# Reshaping a minibinder against ferredoxin-2

The surface of ferredoxin-2 covered by this 73-residue minibinder consists mostly of loops, flanked by short helical stretches. It mixes valine, proline, isoleucine and cysteine side chains with acidic residues and exposed backbone.

Target sequence: MTYVVTDNCIACKYTDCVEVCPVDCFYEGENTLVIHPDECIDCGVCEPECPADAIRPDTEPGMEDWVEFNRTYASQWPVITIKKDPMPDHKKYDGETGKREKYFSPNPGTGD

Starting binder: EYEWRELVKKYPDFLRKLKRFTREVRRSEDGEKVLEEFKEEIREEFEDEEMVEMMIEFAEFVFDEIIRRLRRR

Co-folded model of the target and the binder:
């Protein structure tokens, strides 16, 4: 069981969630974050911290694709443990749907 | 979950110690000793007995889940 980062994080990347993760299982992409599903301890502390409500439990219906999305990039991107400023235009993209197909970048972020 | 969230937000020093603890558990051959030493550190560093109890309960949960995941690999 795990939490996963979903579409709402893309192009916003608020990073409030990373500060509270006790196992530091967040990994940073160029314009989003992911959780490593095998490192996450399912504590749920990060979920209410996200202003975009991007973090969801894998038990929600239809989350299998997002679990694999998170697993794929968690193995490639650098760890992030410290909160950063959000993406410059986060307010423009906050609440938009379908951002994975429109804006997602597979490139890694800078991490810590 | 609400209580753990409030705990880590109210006590940033606890969260910092907890993050170090989780790293130590992952790399230690004797995780149980690391857990017991951490519990002693928390009892020494924090005065609110109710909050210390919650901190220890959270640390035990985190420890158990880390160990479970290490054994599944």
């Amino acid at each position: 069981m795990t939490y996963v980062v979903t579409d709402n994080c893309i192009a916003c990347k608020y990073t409030d969630c990373v500060e509270v993760c006790p196992v530091d299982c967040f990994y940073e992409g160029e314009n989003t974050l992911v959780i490593h599903p095998d490192e996450c301890i399912d504590c749920g502390v990060c979920e209410p911290e996200c202003p975009a409500d991007a973090i969801r439990p894998d038990t929600e219906p239809g989350m299998e694709d997002w679990v694999e999305f998170n697993r794929t990039y968690a193995s490639q991107w650098p760890v992030i443990t410290i909160k950063k400023d959000p993406m410059p235009d986060h307010k423009k993209y906050d609440g938009e749907t379908g951002k994975r197909e429109k804006y997602f970048s597979p490139n890694p972020g800078t991490g810590d | 979950e609400y209580e753990w969230r409030e705990l880590v937000k109210k006590y940033p020093d606890f969260l910092r110690k907890l993050k170090r603890f989780t790293r130590e558990v992952r790399r230690s051959e004797d995780g149980e000793k690391v857990l017991e030493e951490f519990k002693e550190e928390i009892r020494e560093e924090f005065e609110d007995e109710e909050m210390v109890e919650m901190m220890i309960e959270f640390a035990e949960f985190v420890f158990d889940e880390i160990i479970r995941r290490l054994r599944r690999r």

All structures and effects described here come from computer prediction, not from experiment. Each candidate is made from, and compared with, the best design so far, called the reference. Residues belong to the binder unless marked as the target's.

## Candidate 1: E65I/R69L

In helix 4, E65 and R69 rest against target I41, and R69 hydrogen-bonds to the backbone of target M1 and C40. The predicted effect is strongly negative. No reliable bound arrangement emerges. Leucine cannot supply arginine's hydrogen bonds, a plausible cause, though E65I may contribute.

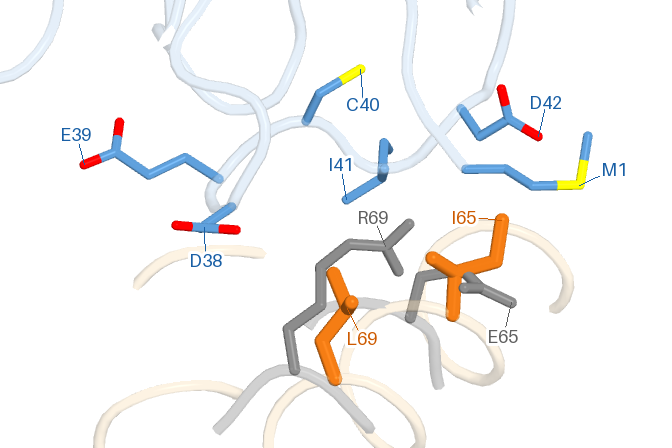
R69L and E65I near target M1, C40 and I41, with old side chains gray, new ones orange and target residues blue. Dashes in these pictures mark polar contacts in a single prediction; the discussion ignores those that don't recur across predictions.

## Candidate 2: R5Y/T22S

R5, in helix 1, touches target P48 and forms a salt bridge with target E49. T22, in helix 2, hydrogen-bonds to the backbone of target P22 and contacts target V23.

This candidate is expected to be a stronger binder and becomes the reference. Y5 lies across target V45, P48 and E49, hydrogen-bonding to the last, while S22 preserves threonine's contacts. The ring's broader coverage may explain the gain, although the two mutations are not separated.

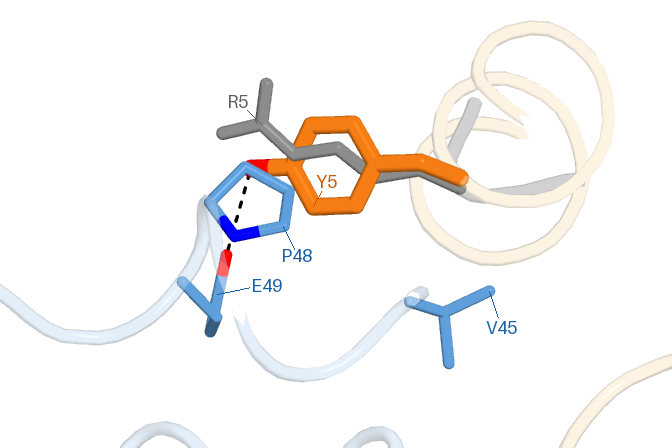
R5Y beside target V45, P48 and E49.

## Candidate 3: R26M/R69P

R26, in helix 2, hydrogen-bonds to the backbone of target V23, and R69 to that of target C40. A weaker binder is predicted, so the reference stands. M26 merely leans on target V23, and P69 has no lasting contact. Both hydrogen bonds disappear, and proline may also distort helix 4.

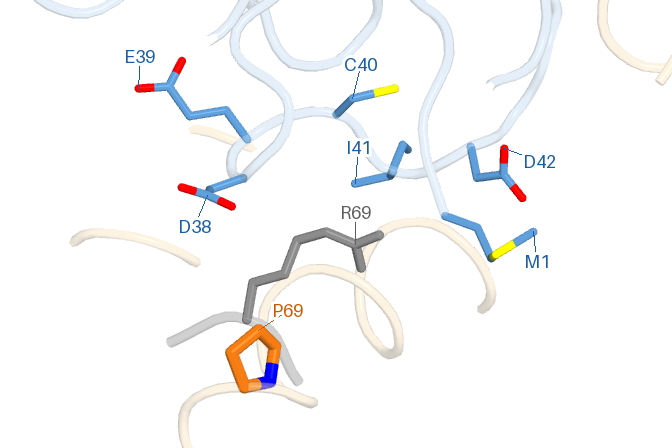
R69P near target C40 and I41.

## Candidate 4: E1I/W4L

The N-terminal E1 grazes target C43 and V45, while W4, in helix 1, sits against target C43. Here the predicted effect is large and negative. Both new side chains only skim the target, and F58 loses target C43. Leucine is probably too small to replace tryptophan's ring.

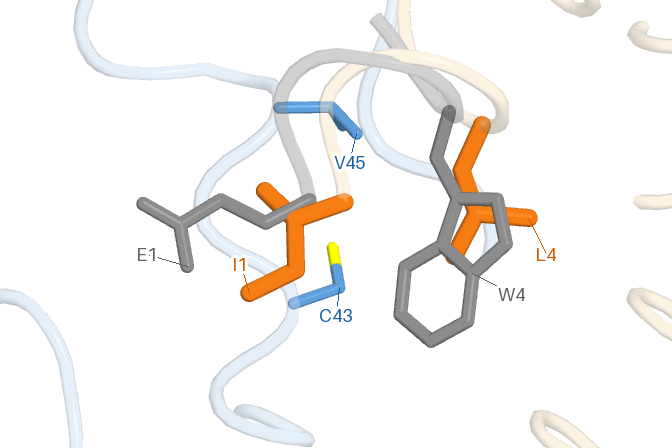
E1I and W4L beside target C43 and V45.

## Candidate 5: L18S/K19E

L18 and K19, in helix 2, both contact target P22. K19 also pairs with target D24 and hydrogen-bonds to the backbone of target V18, E19 and C21.

The candidate is expected to be a much weaker binder, and its placement on the target is uncertain. Glutamate likely repels a site rich in oxygen atoms, while serine removes nonpolar cover from the proline.

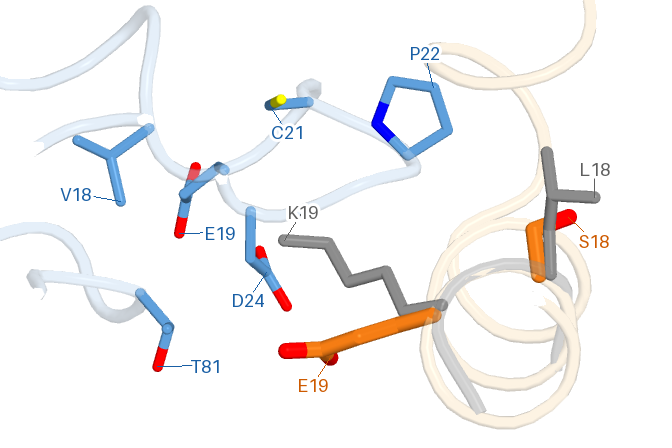
K19E and L18S overlaid on the reference pose, near target E19, P22 and D24.

## Candidate 6: S22E/I66M

S22 hydrogen-bonds to the backbone of target P22 and, like I66 in helix 4, touches target V23. The predicted effect is sharply negative. E22 still meets the valine, but M66 does not. The hydrogen bond to target P22 vanishes, plausibly because a charged carboxylate cannot donate to a carbonyl as a hydroxyl can.

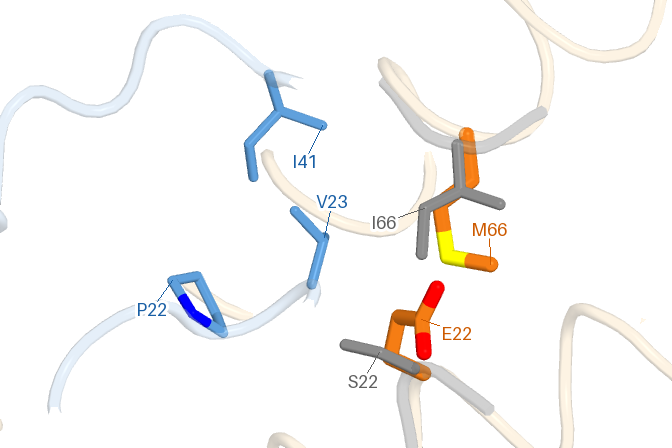
S22E and I66M around target P22, V23 and I41.

## Candidate 7: F61Y/R73Q

F61, in helix 4, lies against target I41 and C43, whereas the C-terminal R73 has no regular partner. With a positive predicted effect, this pair enters the reference. Y61 retains the ring contacts and adds hydrogen bonds to the backbone of target I41 and D42. Q73 remains unengaged, making the hydroxyl a plausible but unproven source of the gain.

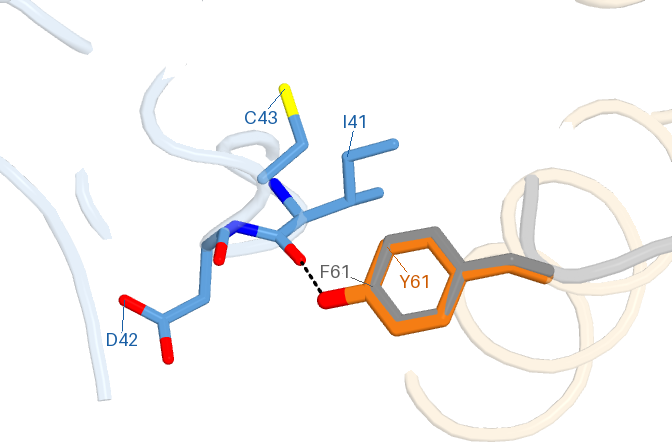
F61Y beside target I41, D42 and C43.

## Candidate 8: Y11H/R26K

Y11 sits in a loop without persistent target contact, and R26 bonds to the backbone of target V23. Weaker binding is expected. H11 stays off the target and K26 keeps the bond. Elsewhere, K19 loses target V18 and S22 loses target V23, but the contacts offer no clear cause.

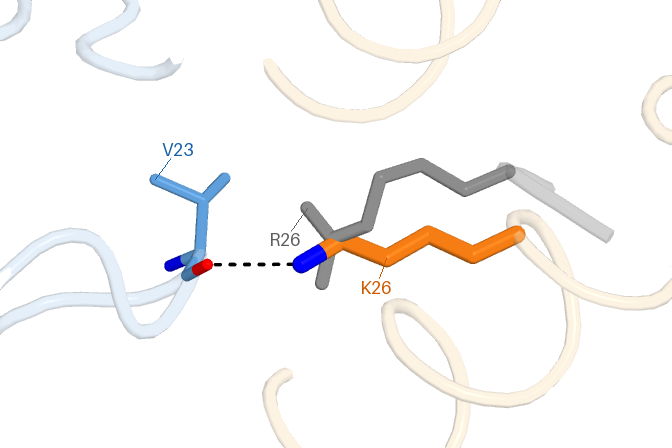
R26K next to target V23.

## Candidate 9: E1S

In the current reference, E1 has no stable hold on the target. This candidate is predicted to be a stronger binder and takes over as the reference. The backbone of S1 hydrogen-bonds to that of target C43, and Y2 now reaches target P48. A small, uncharged side chain may let the terminus settle closer to this acidic surface.

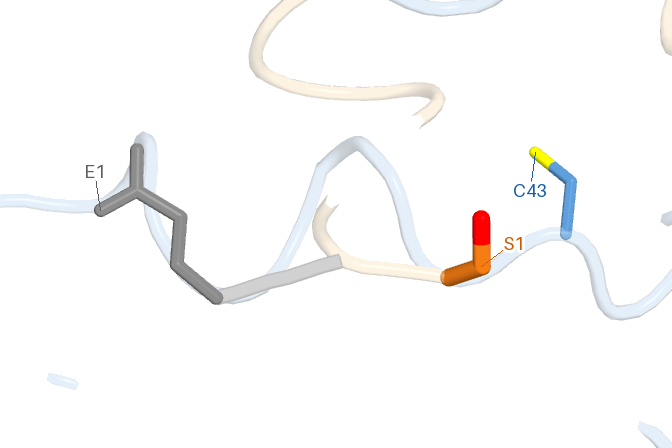
E1S near target C43, with the previous binder overlaid on the new pose.

## Candidate 10: W4A/K9V

W4 covers target C43, and K9, also in helix 1, forms a salt bridge with target E49. The predicted effect is negative. A4 only brushes target V45, V9 cannot pair with the glutamate, and Y61 loses target D42 and C43. Shortening both side chains likely loosens this end of the interface.

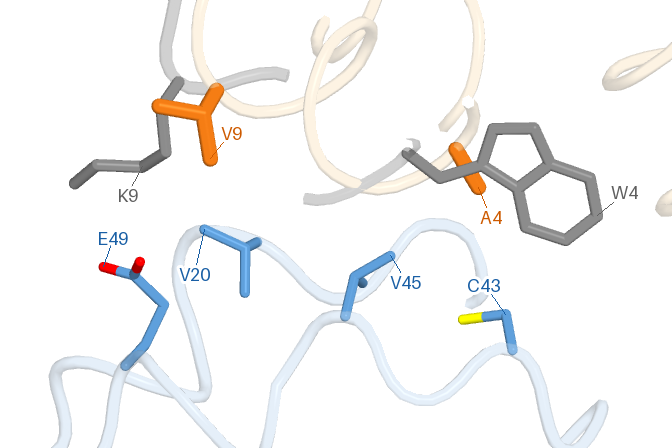
K9V and W4A near target C43, V45 and E49.

## Candidate 11: R26I/V62L

R26 touches target V23 and bonds to its backbone, while V62, in helix 4, meets target I41. The result is expected to be a weaker binder. L62 reaches target P22 as well as I41, but I26 loses contact. The added packing perhaps fails to repay the missing arginine.

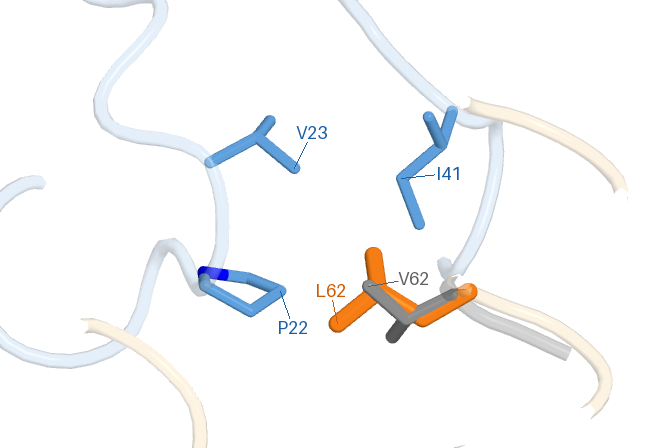
V62L among target P22, V23 and I41.

## Candidate 12: L15I/E65W

L15, in helix 2, rests on target V20, and E65 on target I41. Much weaker binding is predicted. Both replacements keep those partners, and I15 adds target P22, yet Y2 and K9 lose packing and K19's hydrogen bonds rearrange. The altered shapes may shift the binder, though neither mutation can be singled out.

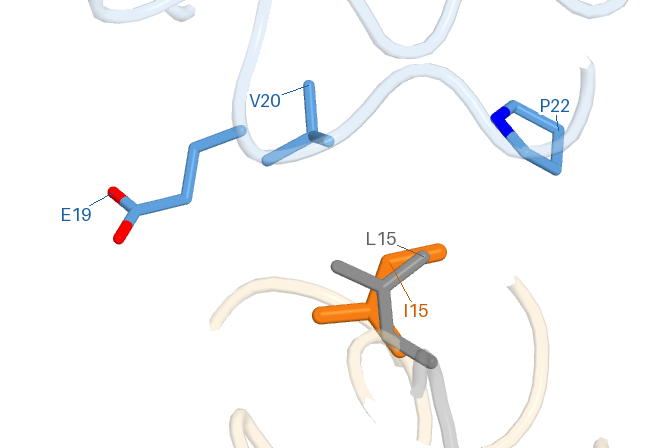
L15I beside target E19, V20 and P22.

## Candidate 13: F58L/R69D

In helix 4, F58 covers target C43 and V45, while R69 engages target C40 and I41. The predicted effect is heavily negative. L58 falls out of contact, and D69 hovers near target D38 and E39 without arginine's backbone bond. Lost aromatic packing and charge repulsion are both likely costs.

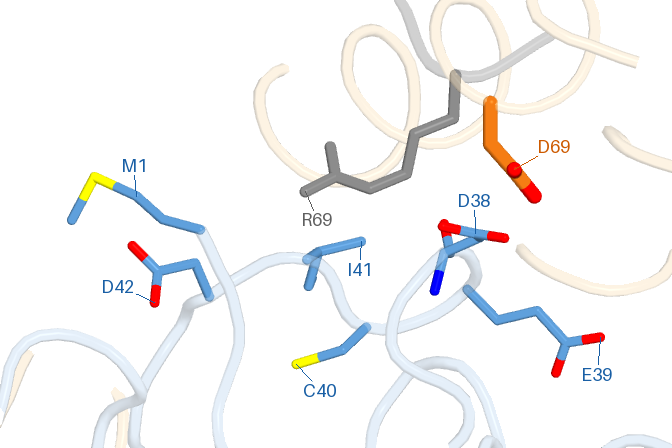
R69D near target D38, E39 and C40.

## Candidate 14: S22I/Y61S

S22 bonds to the backbone of target P22, and Y61 spans target I41, D42 and C43. This candidate is expected to be a far weaker binder. I22 touches target P22 and V23 without hydrogen bonding, S61 no longer reaches the target, and K19 and R26 lose backbone bonds. Serine's hydroxyl apparently cannot stand in for a whole tyrosine, and isoleucine may crowd its neighbors.

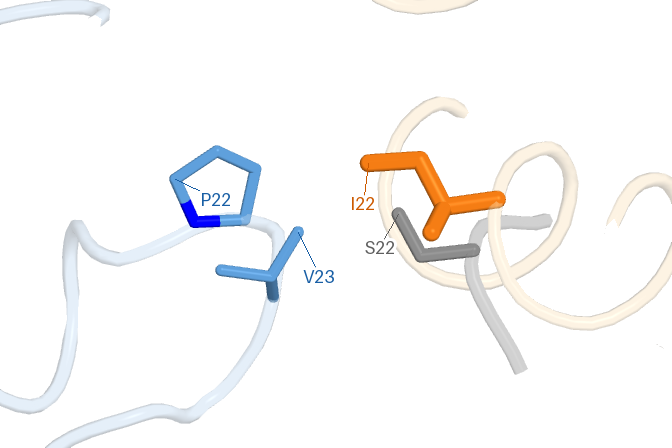
S22I against target P22 and V23.

## Candidate 15: K9V/R69K

K9 pairs with target E49, and R69 bonds to target C40 while lying on target I41. The prediction shows a negative effect. V9 again gives up the salt bridge. K69 hydrogen-bonds to the backbone of target P37 and C40 but leaves I41, so preserving charge may preserve only part of arginine's role.

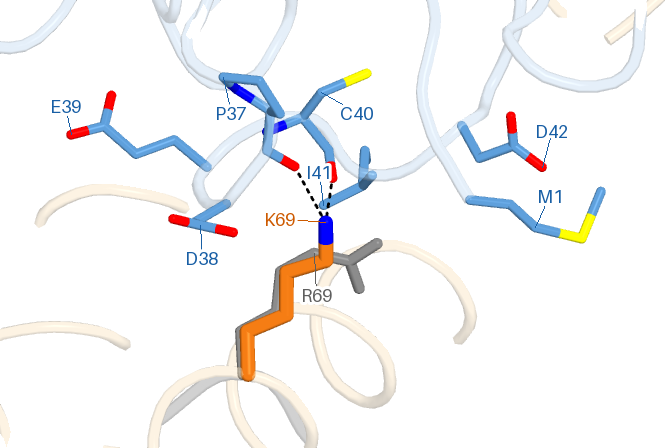
R69K near target P37, C40 and I41.

## Candidate 16: Y5M/F58M

Y5 covers target V45, P48 and E49, and F58 covers target C43 and V45. A much weaker binder is expected. M5 contacts only target G44, M58 scarcely reaches its former partners, and K9 loses its salt bridge. Despite new salt bridges from R26 and R69, flexible methionines seem poor substitutes for broad rings.

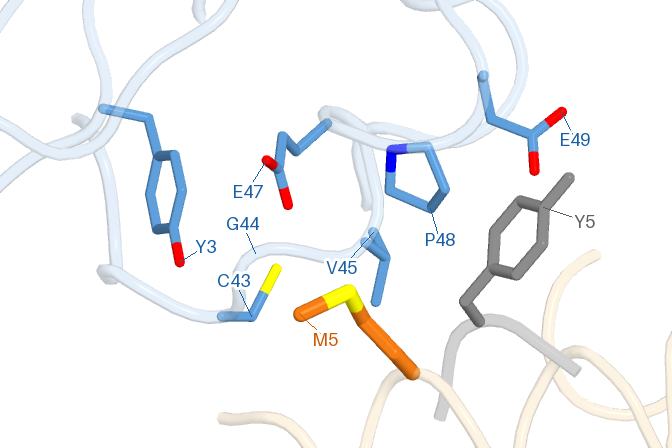
Y5M near target G44, V45, P48 and E49.

## Candidate 17: E44R/R71A

Neither E44 in helix 3 nor R71 in helix 4 makes sustained contact with the target. The predicted effect is neutral, and the reference is unchanged. Both replacements also stay off the interface, which probably explains the tolerance.

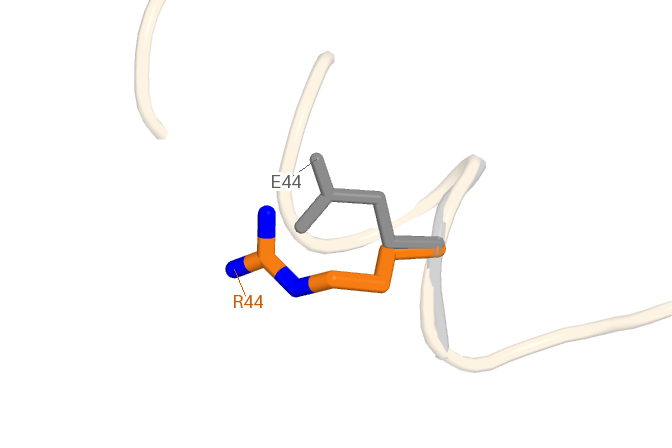
E44R, with no target residue close enough to draw.

## Candidate 18: K19R/Y61F

K19 bonds to the backbone of target V18, E19 and C21 and pairs with target D24. Y61 bonds to the backbone of target I41 and D42.

Predicted binding is essentially unchanged, so the reference stays. R19 keeps lysine's partners and adds the backbone of target T81, while F61 retains only the packing. A gain may offset a loss, or the tyrosine hydroxyl may matter less than candidate 7 suggests.

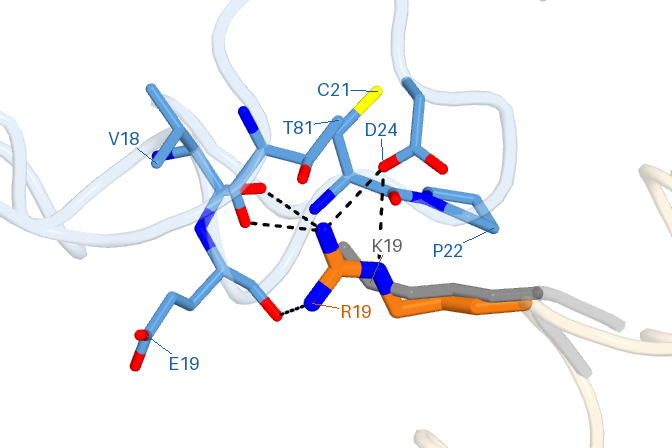
K19R among target V18, E19, C21, D24 and T81.

## The resulting design

The best design is candidate 9, carrying E1S/R5Y/T22S/F61Y/R73Q. It has a confidently modelled interface and is expected to be a much stronger binder than the starting design.

Final binder: SYEWYELVKKYPDFLRKLKRFSREVRRSEDGEKVLEEFKEEIREEFEDEEMVEMMIEFAEYVFDEIIRRLRRQ

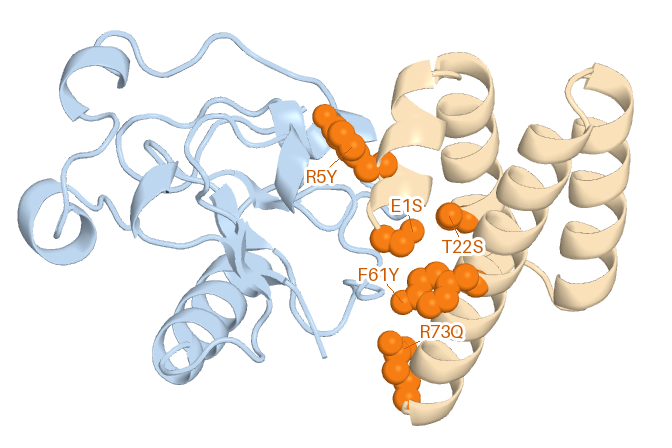
The final complex, with the target pale blue, the binder pale orange and side chains that differ from the start as orange spheres.

## What this target wants

Most mutations come in pairs, so individual preferences remain inferences. The predictions favor aromatic rings at binder positions 4, 5, 58 and 61, over target I41, C43, V45 and P48. Nonpolar L15, L18, V62 and I66 complete the packing on target V20, P22, I41 and V23, respectively.

They also favor long, positive side chains that reach acids or backbone oxygens: K9 at target E49, lysine or arginine at position 19 by target D24, R26 at target V23 and R69 at target C40. Serine suits position 1, letting the backbone approach target C43, and position 22, where a small hydroxyl side chain bonds to target P22.

Avoid acids at binder positions 19, 22 and 69, shrinking the aromatic residues, and trading hydrogen bonds or salt bridges for nonpolar contact alone.